The target is an SMI1/KNR4 family protein from Pseudomonas.

Target sequence: MKNSVEIRKLIDEITSAELFEGDYGDCISNVDAILGGVEELDRKSVPADYLEFLASFGFGELDAAFYVDDGPESYSAICGRKVEKYEGIYVIGGDSSDLLYAFDAKNDWQVVGVSSESDEVDVLASNFFDFILERLKCIKSMIEWRAAR

Starting minibinder sequence: GESYKVLSPEEAREVLGIIKQSPEAFEEFKRRAREFAERFEADPSHNQQTFSLAVSPNLKVRVRLLGDKVRLVLFYADGRTEHYKMHIEDVLRQ

Folding the sequences together gives this model.
Amino acid sequence: MKNSVEIRKLIDEITSAELFEGDYGDCISNVDAILGGVEELDRKSVPADYLEFLASFGFGELDAAFYVDDGPESYSAICGRKVEKYEGIYVIGGDSSDLLYAFDAKNDWQVVGVSSESDEVDVLASNFFDFILERLKCIKSMIEWRAAR
Amino acid sequence: GESYKVLSPEEAREVLGIIKQSPEAFEEFKRRAREFAERFEADPSHNQQTFSLAVSPNLKVRVRLLGDKVRLVLFYADGRTEHYKMHIEDVLRQ
Repeated sequence: MKNSVEIRKLIDEITSAELFEGDYGDCISNVDAILGGVEELDRKSVPADYLEFLASFGFGELDAAFYVDDGPESYSAICGRKVEKYEGIYVIGGDSSDLLYAFDAKNDWQVVGVSSESDEVDVLASNFFDFILERLKCIKSMIEWRAAR
Repeated sequence: GESYKVLSPEEAREVLGIIKQSPEAFEEFKRRAREFAERFEADPSHNQQTFSLAVSPNLKVRVRLLGDKVRLVLFYADGRTEHYKMHIEDVLRQ
């Protein structure tokens, strides 16, 4: 697993912070169960690095601002109705400010941001590990900033 | 184990009863849930909101509204957590 030592270190630093708030840490135990939120034809294409992350590092809320869901779910399923604009968008997390993080199955499963403020998705990373590493570094920086005040 | 326990309507009423120990927290929860449900119905792109409720000195509740579901994490002062999922209508019906 690429960068696994750095990812573990960042998670440990975040979750051990004095004012940490979240339930992060449980790992998935059944990959087939979490793939139920994915269209059958797409299931084999779900990024392996994402599934490895859920199994090895876990899911949940990190520091009251960012969460990793315990599996992907289509945008239409979350909305309870078909939303053609976001066909192929599989939500994998979010933050507290009305932003969802998702895979874009129609564009090589890259990681995108989806918000009510934009008509188009924002491309955030080409793969899940690059995305999550950047997010963890941002959260650590915020924690360091708060501690330095 | 499973991340969230999916609640029946009867189980939801019981868990919501825990939050009702603070009438102010419960009224804020209902207000936010109602406003969210109206916004979501009008525009499905407004499909999540997260907030915290200070129920007592020994209990904080993190609420995540997502689509037509509510996810609750109960954070107890001793560090334990409980994780529940219910339909938003179970909140609004209270």

All structures and outcomes here are computed predictions, and none has been confirmed by experiment.

Problem: How does the starting design respond to K60L, a swap in the binder's second strand?

Solution: It becomes a poorer predicted binder. K60 forms a salt bridge with target E21, which leucine only grazes. The binder also loses the hydrogen bond from H46 to target S116 and the salt bridge from R64 to target D69. A positive charge probably suits this acidic spot, and the start remains the running best.

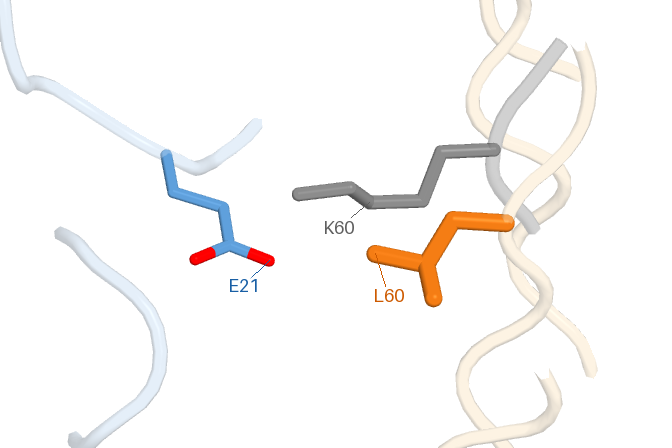
K60L beside target E21, with the old side chain in gray, the new one in orange and the target in blue. In every panel, a dashed line is a polar contact in that particular model; a bond that most other predictions lack is treated as absent in the text.

Problem: What happens with R64F, farther along the same binder strand?

Solution: This candidate is a poorer predicted binder and is set aside. Arginine lies against target Y67, hydrogen bonds to it and pairs with target D69. Phenylalanine keeps only the packing against Y67. Although the binder's G1 gains backbone hydrogen bonds elsewhere, a nonpolar ring seems a poor substitute for a charged side chain in these acidic surroundings.

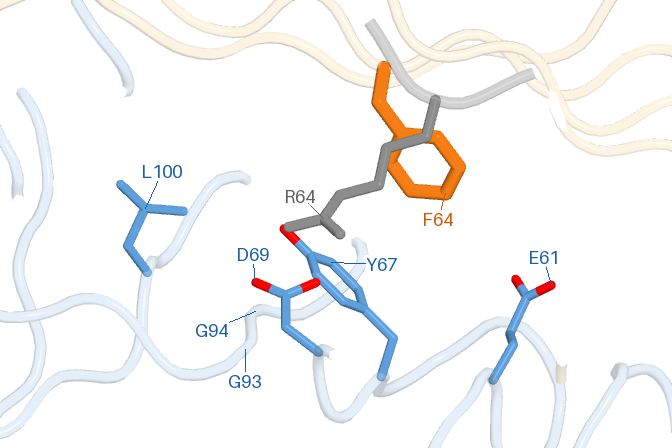
R64F with target residues including E61, Y67 and D69.

Problem: What does H46Q do in the loop before the binder's first strand?

Solution: Predicted binding is about the same. Histidine rests against target S116 and hydrogen bonds to it, while glutamine hardly reaches it. That contact may matter little, or new ones, such as a hydrogen bond from binder Y4 to target E61, may compensate. H46 stays.

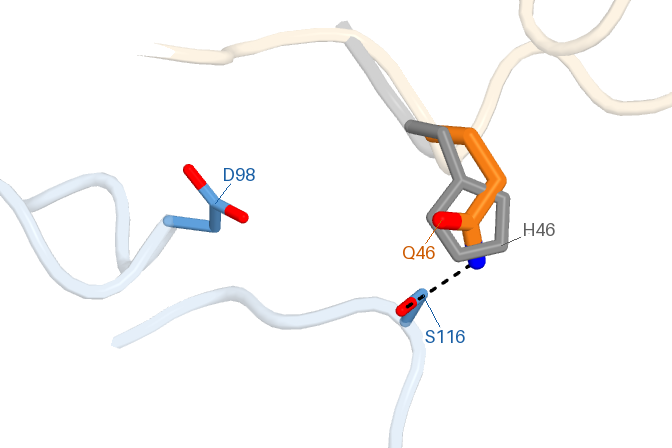
H46Q near target D98 and S116.

Problem: How does N47L, at the next position in that loop, fare?

Solution: The result is a better predicted binder. Asparagine hydrogen bonds to target Y75 and touches I78. Leucine gives up the bond and nestles against target Y75, I78 and L100, while the backbone of binder P44 takes up a hydrogen bond to Y75. A nonpolar side chain plausibly fits this hydrophobic patch better. N47L joins the running best.

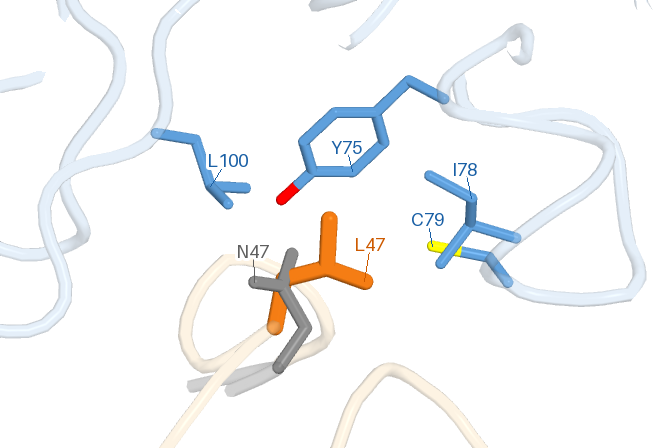
N47L among target Y75, I78, C79 and L100.

Problem: With L47 in place, what follows from S3D, near the binder's N-terminus?

Solution: The swap gives a poorer predicted binder and is dropped. Serine contacts target F59 and D70, hydrogen bonding to D70 through both side chain and backbone. Aspartate loses these contacts and brings its negative charge close to that of D70, so repulsion is the likely cause.

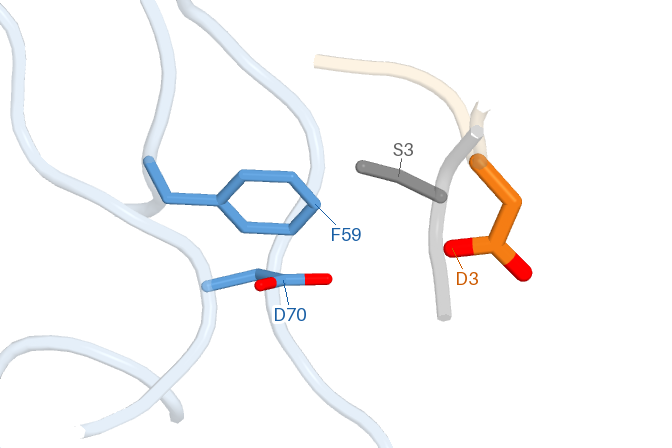
S3D beside target F59 and D70.

Problem: Does S45N, in the loop leading to the binder's first strand, change the prediction?

Solution: The candidate is a comparable predicted binder. Like serine, asparagine touches target S116, and it adds packing and a hydrogen bond with target Y86. Binder Q48 also gains hydrogen bonds to the target backbone. The contacts do not explain why these additions bring no benefit, and S45 is retained.

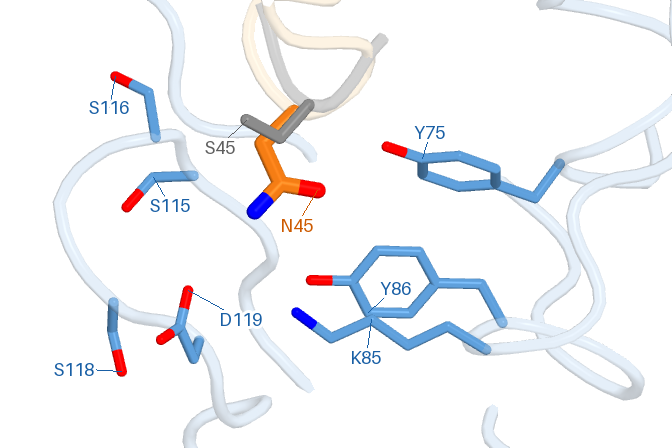
S45N with target residues including Y75, Y86 and S116.

Problem: What is the effect of Q49Y in the binder's first strand?

Solution: Predicted binding is essentially unchanged. Glutamine and tyrosine both merely brush target D98, so the position seems to contribute little to the interface with either side chain. The running best keeps Q49.

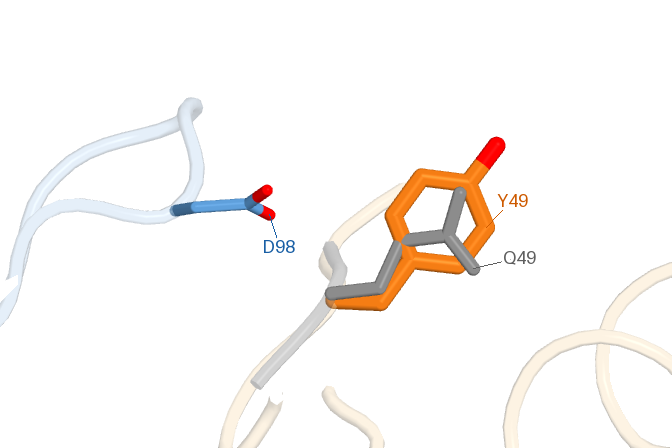
Q49Y near target D98.

Problem: And T50A, at the neighboring position in that strand?

Solution: This one is a poorer predicted binder. T50 makes a backbone hydrogen bond to target D98, whereas alanine has no lasting contact with the target. The salt bridge from binder R62 to target E21 also disappears. Threonine's branched side chain favors strands and may hold the backbone in position to bond, so T50 stays.

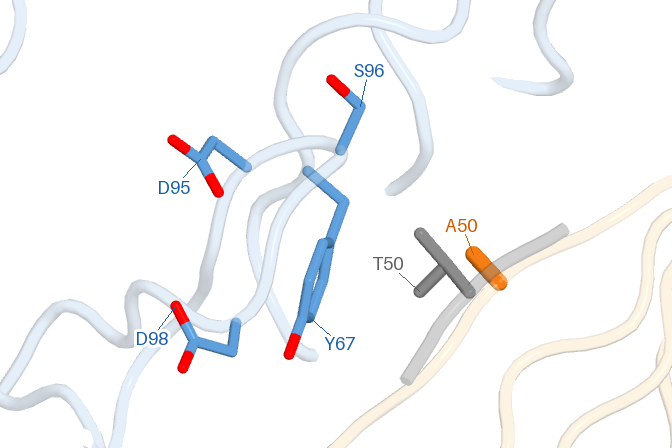
T50A with target Y67, D95, S96 and D98.

Problem: How does the binder loop swap L47M compare with the running best?

Solution: The two are about level as predicted binders. Methionine covers the same target residues as leucine: Y75, I78 and L100. This suggests that the patch accepts a hydrophobic side chain of roughly this size, branched or not. L47 is carried forward.

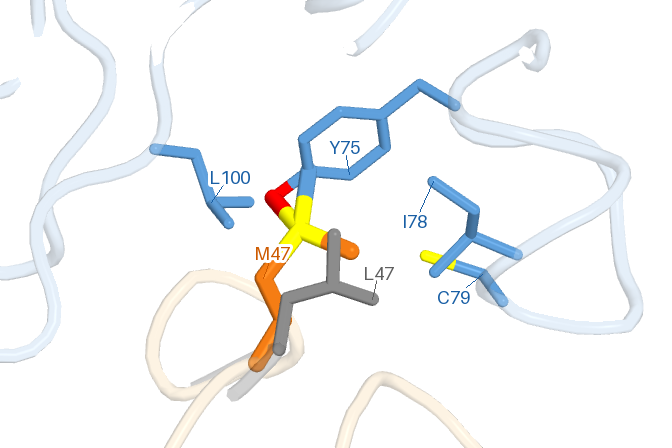
L47M among target Y75, I78, C79 and L100.

Problem: What comes of S3G, which removes a side chain from the binder's N-terminal loop?

Solution: It makes a better predicted binder. Glycine loses serine's hydrogen bonds to target D70 and only skims target I28, F59 and D70. However, the backbone of binder G1 now hydrogen bonds with target C27 and S29. Glycine's flexibility may let the chain end settle there, outweighing the lost bonds and some lost packing elsewhere. The running best now carries S3G and N47L.

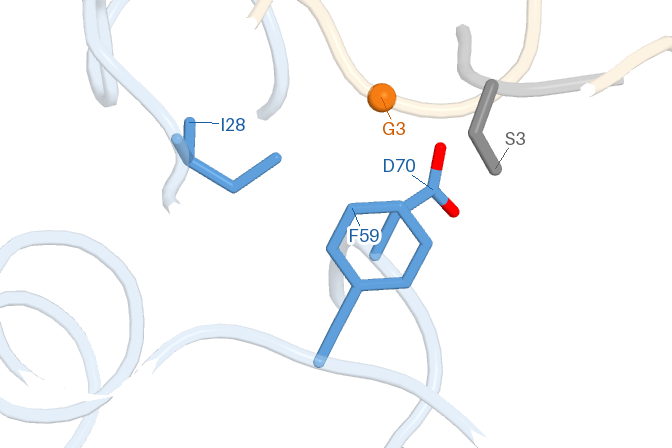
S3G near target I28, F59 and D70.

Problem: How does L66V, in the binder's second strand, affect the design?

Solution: The candidate is a far poorer predicted binder. Leucine sits against target I78 and L100, while the shorter valine makes only glancing contact with target Y67 and I78. New contacts from binder R62 and R64 do not make up the difference. Reaching this hydrophobic patch appears to take leucine's length, and L66 is kept.

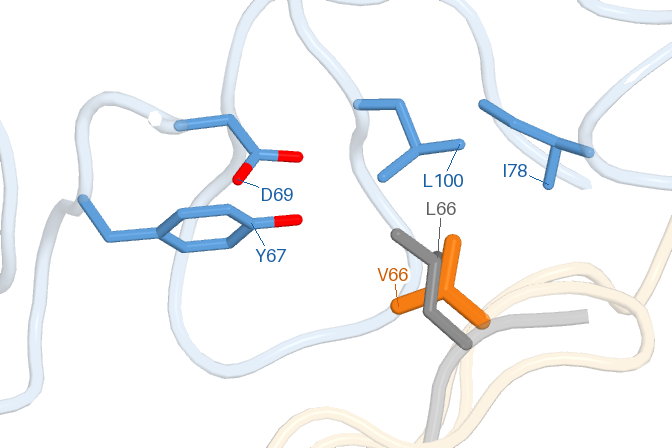
L66V with target Y67, D69, I78 and L100.

Problem: What does D68N do in the loop between the binder's second and third strands?

Solution: It leaves predicted binding much as it is. Aspartate and asparagine make the same main-chain hydrogen bond with target I78. Salt bridges appear from binder K69 to target E73 and from binder K85 to target D70, yet removing the negative charge brings no clear gain. The swap is not adopted.

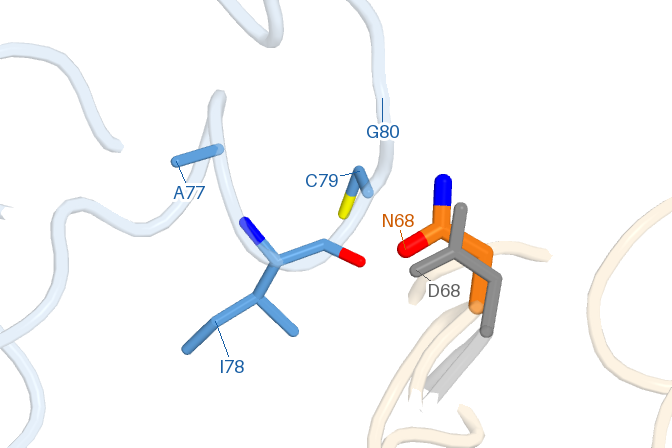
D68N beside target A77, I78, C79 and G80.

Problem: Back in the binder's second strand, how does R64I fare?

Solution: Isoleucine yields a poorer predicted binder, so R64 stays. In the running best, arginine simply lies against target Y67, and isoleucine does too, so the local contacts do not explain the result. Elsewhere, binder G1 loses a hydrogen bond to target S29. Since phenylalanine also falls short here, arginine's charge may help near the acidic surface even without a steady salt bridge.

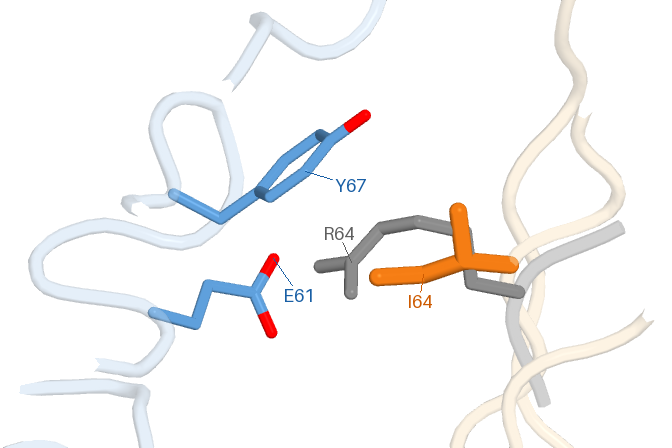
R64I beside target E61 and Y67.

Problem: What happens when the loop after that strand receives D68V?

Solution: The design becomes a better predicted binder. Valine preserves the main-chain hydrogen bond with target I78 and adds close contact with target C79 and G80. Binder K69 trades a hydrogen bond to target A77 for packing against I78. The salt bridges seen with D68N return, but as they bring no clear gain there, the added packing is the likelier explanation. D68V enters the running best.

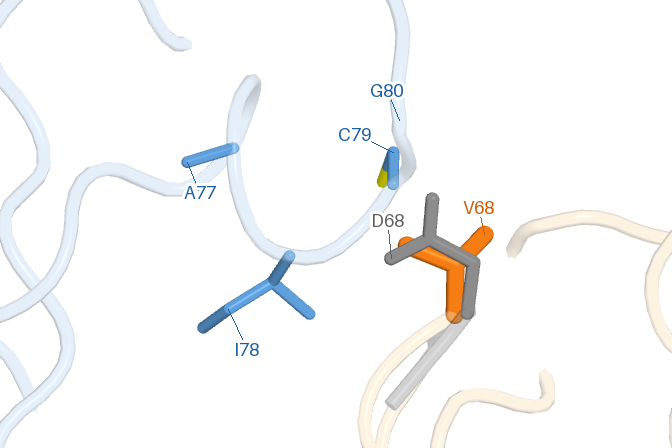
D68V beside target A77, I78, C79 and G80.

Problem: What is the outcome of Y4R in the binder's N-terminal loop?

Solution: It is a poorer predicted binder, and Y4 is retained. Tyrosine leans on target F59 and D70, with a backbone hydrogen bond to D70. Arginine keeps that bond and the F59 contact and adds a salt bridge to target D23, but the packing against D70 is gone, and binder H83 loses touch with target F59. The aromatic ring may organize this area in a way that new salt bridges, including those from binder K60 and R62 to target E21, cannot replace.

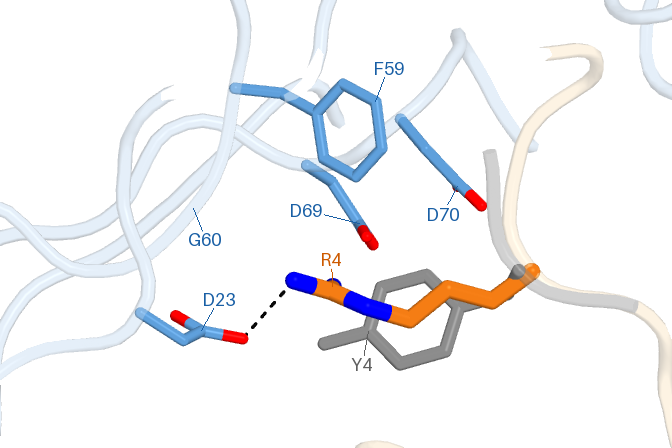
Y4R with target residues including D23, F59 and D70.

The best design overall combines S3G, N47L and D68V and is a far better predicted binder than the start.

Final sequence: GEGYKVLSPEEAREVLGIIKQSPEAFEEFKRRAREFAERFEADPSHLQQTFSLAVSPNLKVRVRLLGVKVRLVLFYADGRTEHYKMHIEDVLRQ

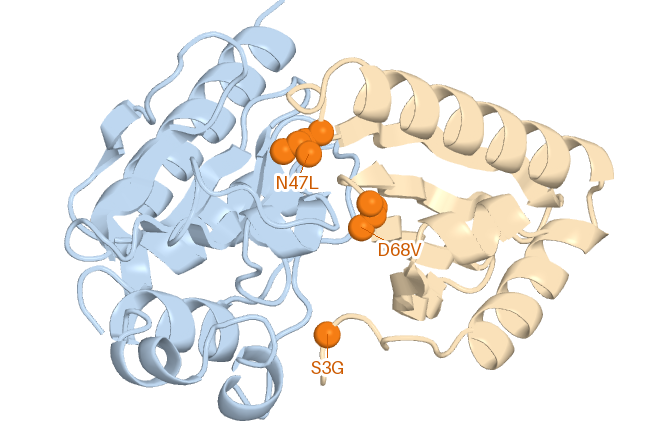
The whole final complex, with the target in pale blue, the binder in pale orange and the side chains that differ from the start as orange spheres.

Against this target, the predictions favor nonpolar side chains around its Y75, I78, C79 and L100. On the binder, that means leucine at 66, leucine or methionine at 47 and valine at 68, with F40 also touching the patch. At the binder's N-terminus, they favor glycine at 3, which appears to let G1 bond with the target backbone, and tyrosine at 4 against target F59 and D70.

Much of the remaining site is acidic, and the predictions prefer the binder's K60 and R64 to the nonpolar replacements tried, as well as T50 to alanine. In the final model, binder R62, K69, R71 and K85 form salt bridges, Q48 hydrogen bonds to target Y67 and the nearby backbone, and binder V73, F75 and H83 gather around target D23, though no swap tests these positions.

The changes to avoid are shortening binder L66, placing a negative charge at binder position 3 beside target D70, and trading the ring of binder Y4 for arginine. An extra hydrogen bond or salt bridge does not by itself make a better predicted binder.